# A minibinder for the Macrodomain Ter protein

The target is the Macrodomain Ter protein of Yersinia pestis.

Target sequence: MKYQQLENLESGWKWAYLVKKHREGEAITRHIENSAAQDAVEQLMKLENEPVKVQEWIDAHMNVNLATRMKQTIRARRKRHFNAEHQHTRKKSIDLEFLVWQRLAVLARRRGNTLSDTVVQLIEDAERKEKYASQMSSLKQDLKDILDKEV

Starting binder sequence: SIGQRLADRLVPREQRPPHSPNVPIASILAEQVEEAIRAAGSDPDDERARVRRILRGGIDAMDDFGAADATPAALEVLLRRLRRLR

Co-folded model of the target and the binder:
Amino acid sequence: MKYQQLENLESGWKWAYLVKKHREGEAITRHIENSAAQDAVEQLMKLENEPVKVQEWIDAHMNVNLATRMKQTIRARRKRHFNAEHQHTRKKSIDLEFLVWQRLAVLARRRGNTLSDTVVQLIEDAERKEKYASQMSSLKQDLKDILDKEV
Amino acid sequence: SIGQRLADRLVPREQRPPHSPNVPIASILAEQVEEAIRAAGSDPDDERARVRRILRGGIDAMDDFGAADATPAALEVLLRRLRRLR
Repeated sequence: MKYQQLENLESGWKWAYLVKKHREGEAITRHIENSAAQDAVEQLMKLENEPVKVQEWIDAHMNVNLATRMKQTIRARRKRHFNAEHQHTRKKSIDLEFLVWQRLAVLARRRGNTLSDTVVQLIEDAERKEKYASQMSSLKQDLKDILDKEV
Repeated sequence: SIGQRLADRLVPREQRPPHSPNVPIASILAEQVEEAIRAAGSDPDDERARVRRILRGGIDAMDDFGAADATPAALEVLLRRLRRLR
């Protein structure tokens, strides 16, 4: 169980790494043709919570030169993760209605994660969505101001 | 140049967090504005029309993204749409 949970967590780190490198402008696929590369990137973006499919995507599409750099990054992140787990952290318990717990358990199983890791993912997703909405609203207003006043 | 001044306004260096989605969005829009200016040559009316079309297209794309879930997949669709603005 511990090894399977780590492999699923690492698939999430790999997905995040690939998305970050793509946003930085690096070629993350091995495809020379632009349409094939775009299709592969679009497929990857849909796999955020699909650890088995992320690994299948890596095997089929990932840029081979980038794979070595990703392995080094994941190895370093794995070490930091284990170090954080060995530190004593305060835990708190929460009570959930059975139906809520059941839905969370189904989601965790589908993602291949523990309940705790699934809750972390949900919190991070909610925080990201709120942050994106605020930041993009500001940029959108800047564009409107430029359009109305300077062009 | 006018294009460089507009590009500089699109990417305020001090106020954008480094991992904000605004960084790639503004960068792509600045590139599109610069390409629009180059495509217009020395025709100032065409330049203005092309730049306005890019900015309006960017606003529309961002409005459509705001209506969808703000997922990484949706952000990639937005960035791809911005790269194709004309």

All structures and binding outcomes described here are computed predictions, not measurements.

## Polar contacts along the target helix

The first design applies R9A+N22L+L55V to the starting binder, and the predicted result is a loss of binding. Binder R9, in helix 1, packs against target I146 and forms a salt bridge with target E150, whereas alanine only grazes the surface. In helix 2, leucine cannot make the hydrogen bond from N22 to the backbone of target Q135. In helix 3, V55 keeps target L147 but trades I146 for L143.

The binder also shifts, and its I25 and L29 lose contact with target L139 and L143, respectively. The loss cannot be assigned to any one mutation, and the starting binder remains the current lead.

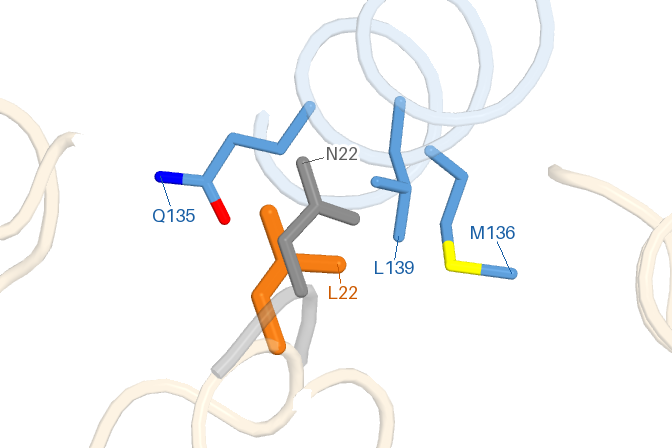
N22L is shown with target Q135, M136 and L139, with the old side chain in gray, the new one in orange and target residues in blue. Each close-up shows one of several predicted models, with close polar atoms joined by dashes; only those that persist from model to model count as bonds in the text.

Carrying R9A alone, the binder is expected to attach about as firmly as the current lead. The salt bridge to target E150 disappears, and A9 merely brushes target D142. Binder I2 and R5 now lie against target I146, and I2 also reaches E150, so other parts of helix 1 may compensate for the missing arginine. The mutation is not kept.

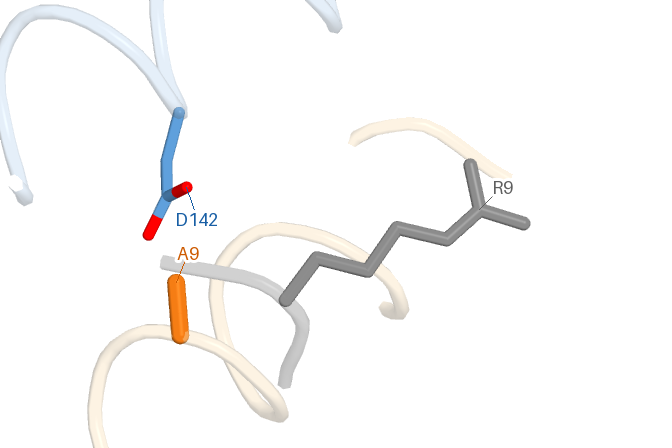
R9A is shown near target D142, with the old binder laid onto the new pose.

For L6I+R13Y+G66E, the predicted effect on binding is slightly favorable. Binder R13 has no stable partner on the target, but Y13 rests against target S138, L139 and D142, with hydrogen bonds to D142 and the S138 backbone. Tyrosine suits such a mixed surface, offering a ring for packing and a hydroxyl for polar partners.

In helix 3, E66 adds a salt bridge to target K140, which already pairs with binder D63. I6 keeps target I146 but releases V151. Both Y13 and E66 are plausible contributors, though neither is tested alone. This design becomes the current lead.

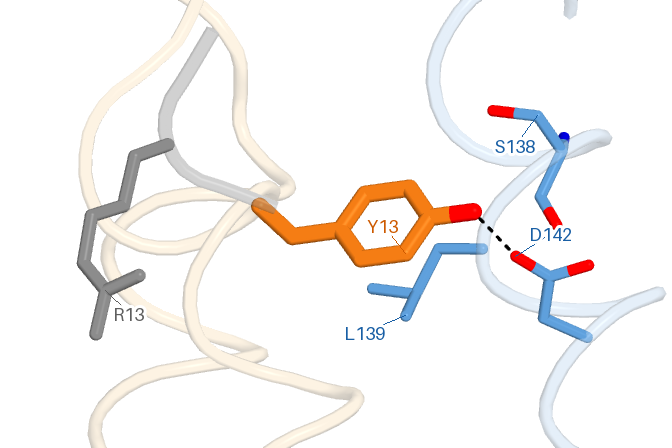
R13Y is shown with target S138, L139 and D142, with the old binder superimposed on the new pose.

## The hydrophobic face around target M136, L139 and L143

The sequence containing I25W+V51W+F65M is predicted to bind far more loosely than the current lead. In the lead, binder I25 sits against target M136 and L139, F65 meets target Y132 and M136, and V51 lies at the edge of contact with target V151. The variant cannot be placed reliably on the target, so its contacts are unknown. The bulky tryptophans may crowd the interface or disturb the binder's fold, and removing the ring at position 65 may also matter. The mutations are dropped.

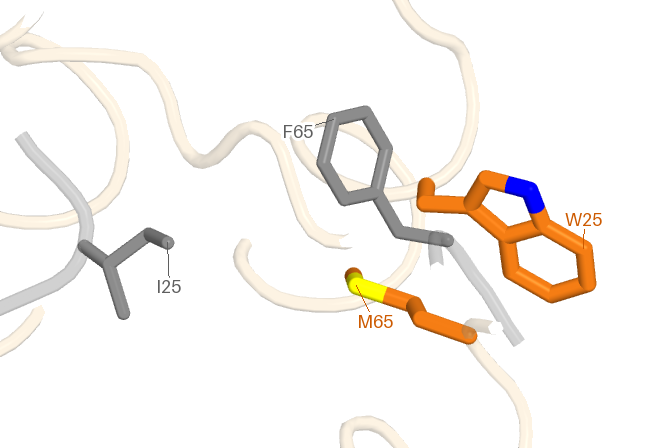
I25W and F65M are shown with the old binder laid onto the new pose and no target residue near enough to draw.

The I59L mutation leaves predicted affinity about unchanged. Binder I59 contacts target L143 and K144; leucine keeps both and extends to K140 and L147, while binder L29 loses target L143. Leucines and the hydrocarbon stems of lysines make a nonpolar surface that apparently accepts either isomer. The current lead keeps I59.

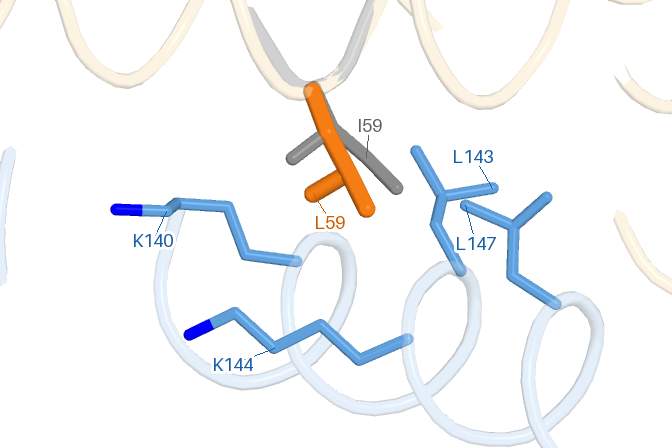
I59L is shown among target K140, L143, K144 and L147.

Modelled binding of the A26I variant shows a loss relative to the current lead. Binder A26, in helix 2, only skims target L139, and isoleucine makes fuller contact with it. Farther away, binder I2 loses target V151, I6 loses target I146, and R48 gives up its hydrogen bond to the target E150 backbone, although R5 and R9 gain salt bridges. The larger, branched side chain may change how the whole binder sits. Alanine stays.

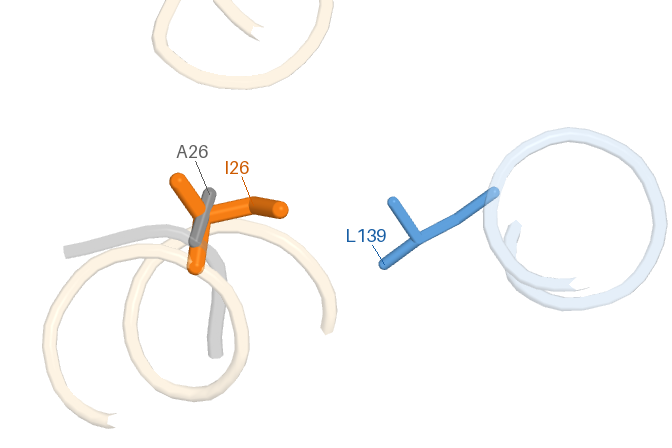
A26I is shown beside target L139.

## Binder helices 1 and 3 at the target's C-terminal end

With I2H+R48L+P72Q, the binder is predicted to attach far less firmly. In the current lead, binder I2 and R48 both touch the target's last residue, V151, and R48 hydrogen-bonds to the backbone of target E150. Binder P72, in helix 4, has only a glancing contact with target R128.

No dependable arrangement of the new complex emerges. Leucine cannot supply the arginine's hydrogen bond, histidine is more polar than isoleucine, and replacing proline could alter the backbone, but these possible causes cannot be separated. The lead is unchanged.

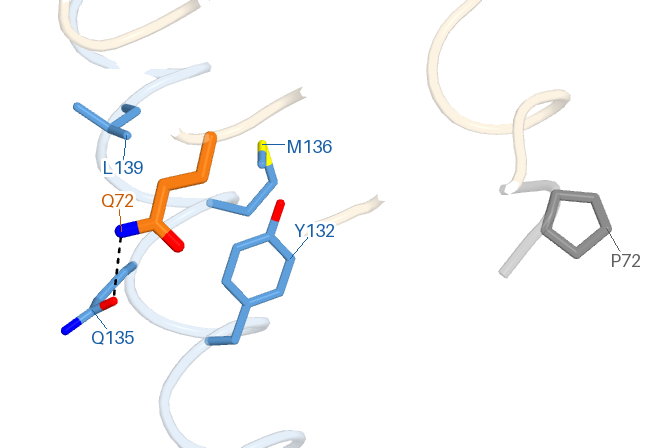
P72Q is shown with target Y132, Q135, M136 and L139, with the old binder overlaid on the new pose.

The computed effect of I2L+L55V+I59L on binding is roughly neutral. Binder position 2 moves from target V151 to E150, V55 exchanges target I146 for L143, and L59 adds target K140. The salt bridge to target E150 passes from binder R9 to R5. These conservative mutations seem to redistribute contacts over much the same surface, and the design is not carried forward.

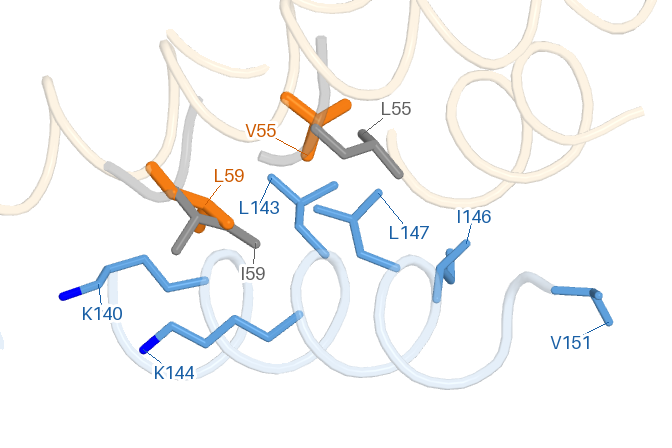
I59L and L55V are shown with target K140, L143, K144, I146, L147 and V151.

The sequence containing I59M is predicted to bind about as tightly as the current lead. Methionine keeps target L143 and trades K144 for K140. Binder R5 and R9 gain salt bridges to target E150 and D142, while binder R52 and R56 no longer rest on target L147. As with leucine, a nonpolar side chain of moderate size appears sufficient here. I59 is retained.

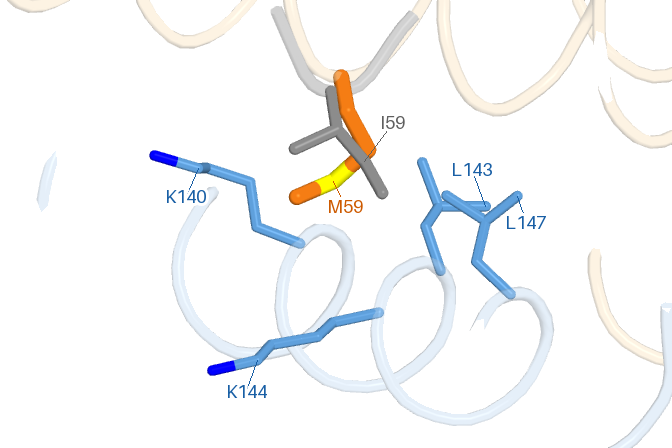
I59M is shown with target K140, L143, K144 and L147.

The R9H+R48K+I59Y variant is expected to engage the target less strongly than the current lead does. Binder H9 lacks the salt bridge to target E150 but hydrogen-bonds to D142, and K48 bonds to the backbone of target E150 and V151.

Binder Y59 touches target K140 and K144 but not L143, which isoleucine, leucine and methionine all reach. A large ring with a polar tip may fit this nonpolar site poorly, although the accompanying mutations prevent a firm conclusion. None of them is kept.

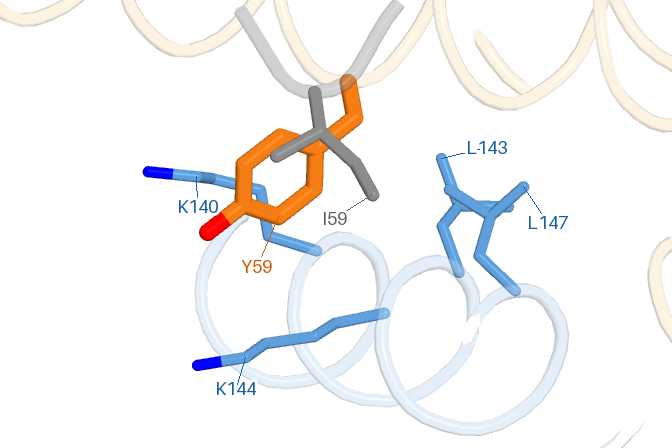
I59Y is shown with target K140, L143, K144 and L147.

The I2L+H19E+R56E combination slightly boosts predicted affinity. Binder L2 covers target E150 as well as V151. Loop position 19 has no lasting target contact before or after, and E56 lies against target L147 as the arginine does. The salt bridges rearrange, with binder R5 pairing with target E150 and R9 switching from target E150 to D142.

The added negative charge might suit the lysines of the target helix, but neither new glutamate forms a salt bridge with them, so the cause is uncertain. This design becomes the current lead.

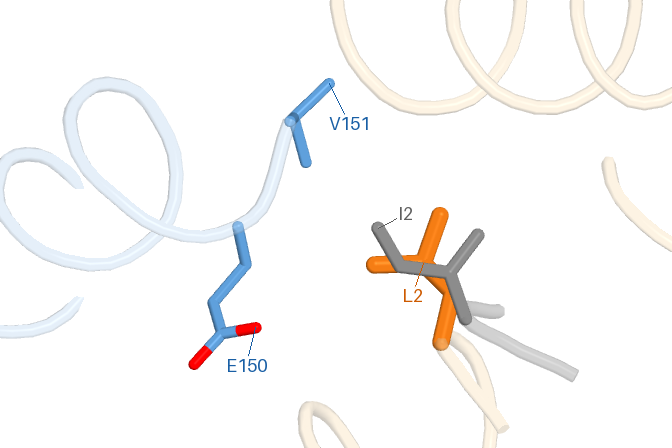
I2L is shown beside target E150 and V151.

## From target L147 back to Q135

When L55V+F65Y+D69G is examined, the predicted result is a slight gain in binding over the current lead. Binder V55 again contacts target L143 and L147 in place of I146 and L147. Y65 keeps target M136 but leaves Y132, and loop position 69 has no persistent contact in either form.

In helix 1, L2 reaches target L147 and I6 reaches target L143, perhaps because the smaller valine makes room. Since L55V also occurs in designs with unfavorable and neutral predictions, it cannot take the credit alone. All three mutations enter the current lead.

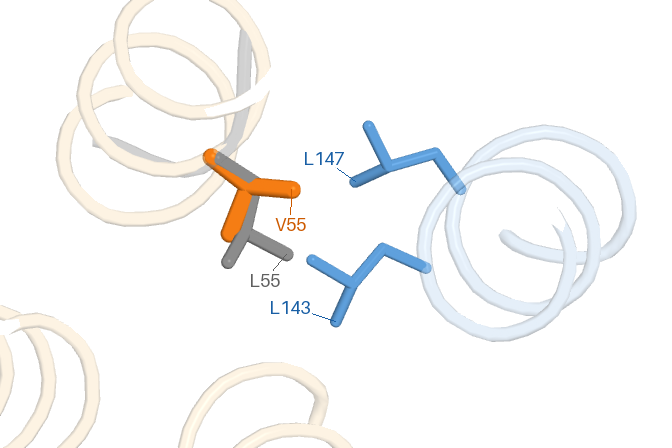
L55V is shown with target L143 and L147, with the old binder laid onto the new pose.

Carrying R9L+E31R+V55I, the binder is predicted to attach with about equal firmness. Binder L9 still touches target D142 but loses both the salt bridge and the contact with I146. I55 meets the same target leucines as valine, and position 31 stays out of the interface. The bridge from binder R5 to target E150 also goes, which suggests that these charge pairs, probably exposed to water, are dispensable. The lead stands.

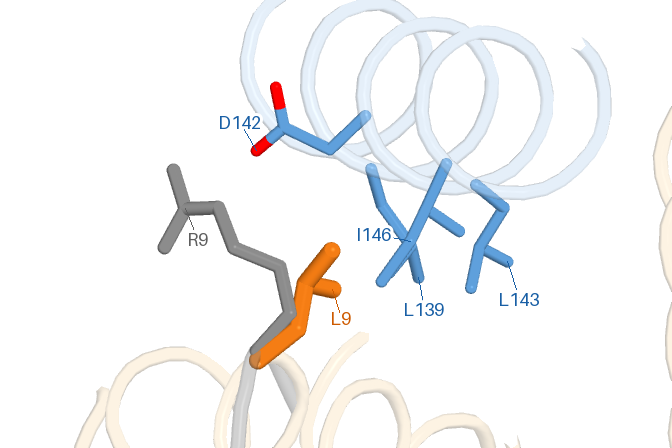
R9L is shown with target L139, D142, L143 and I146.

R16L is evaluated for its effect on binding, and the prediction is favorable. This binder loop position lies against target Q135 as either arginine or leucine, and no contacts change elsewhere, so contacts alone do not explain the gain. Leucine may cost less to shield from water, or removing a positive charge may help near the lysine-rich target helix. Because the mutation is made alone, the gain belongs to it, and it joins the current lead.

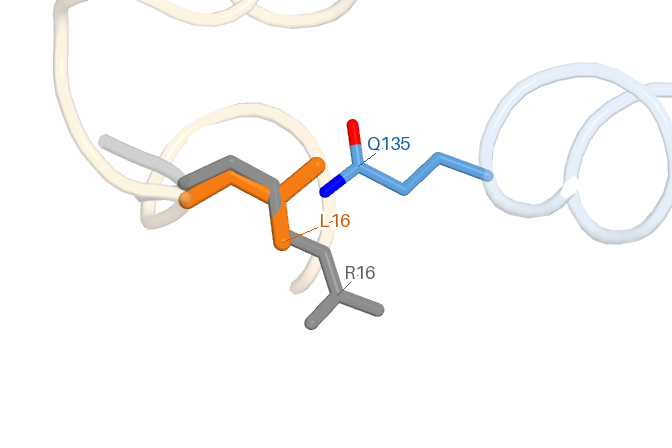
R16L is shown beside target Q135.

The sequence containing R9A+N22L+V77E is modelled to bind with essentially unchanged tightness. Binder A9 loses the salt bridge to target D142, while R5 takes up contact with target I146. L22 gives up hydrogen bonds to target Q135 and the Y132 backbone but adds packing against L139, which may offset them. Binder S20 loses its contacts with target Y132 and Q135, and position 77, in helix 4, has no settled target contact.

R9A and N22L also appear in the first design, so the predicted loss there probably depends on the surrounding sequence. These mutations are not adopted.

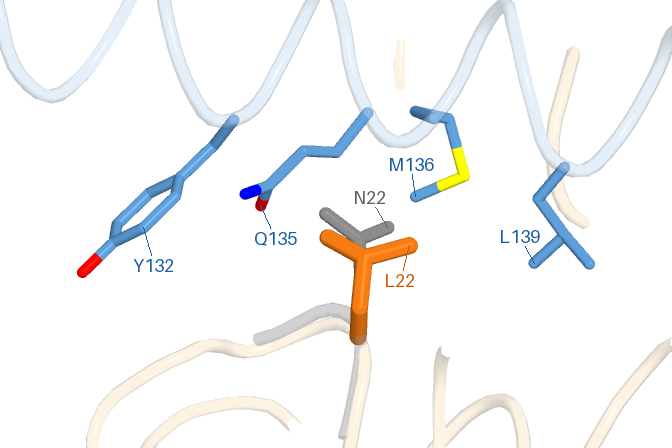
N22L is shown with target Y132, Q135, M136 and L139.

## The interface as a whole

The best design overall carries I2L+L6I+R13Y+R16L+H19E+L55V+R56E+F65Y+G66E+D69G. It is predicted to bind far better than the starting binder, and its interface is modelled with moderate confidence.

Final binder sequence: SLGQRIADRLVPYEQLPPESPNVPIASILAEQVEEAIRAAGSDPDDERARVRRIVEGGIDAMDDYEAAGATPAALEVLLRRLRRLR

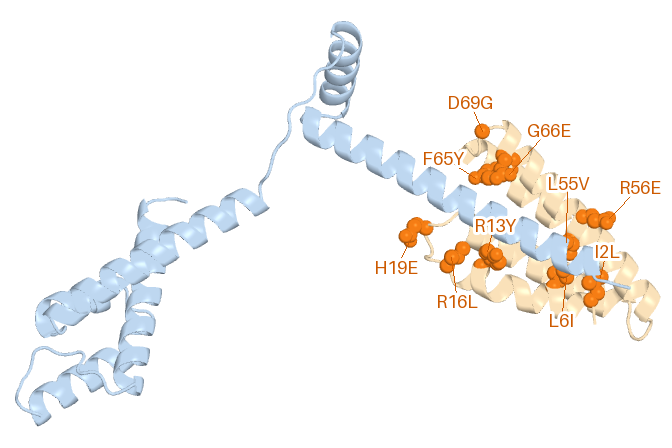
The final complex is shown with the target in pale blue, the binder in pale orange and the side chains that differ from the start as orange spheres.

The predictions favor a binder that covers the hydrophobic stripe of target M136, L139, L143, I146 and L147. Aliphatic side chains at binder positions 2, 6, 55 and 59 serve this purpose, together with M62 and an aromatic ring at 65. Isoleucine, leucine and methionine perform alike at 59, while position 55 can accommodate valine, leucine or isoleucine.

Beside the stripe, the clearest single preference is for leucine over arginine at binder position 16, next to target Q135. The favored designs also place Y13 against target S138, L139 and D142, acidic residues at 63 and 66 opposite target K140, and R48 and R52 by the target's C-terminal end, though none of these is tested alone. The salt bridge of binder R9 and the hydrogen bonds of N22 appear replaceable in the final design.

The predictions argue against added bulk where the helices meet the target: isoleucine at binder position 26 and, on evidence from combinations only, tryptophans at 25 and 51 with methionine at 65, or tyrosine at 59. They also strongly disfavor I2H+R48L+P72Q, which alters residues holding the target's tail. A new local contact is best judged by what happens across the rest of the interface.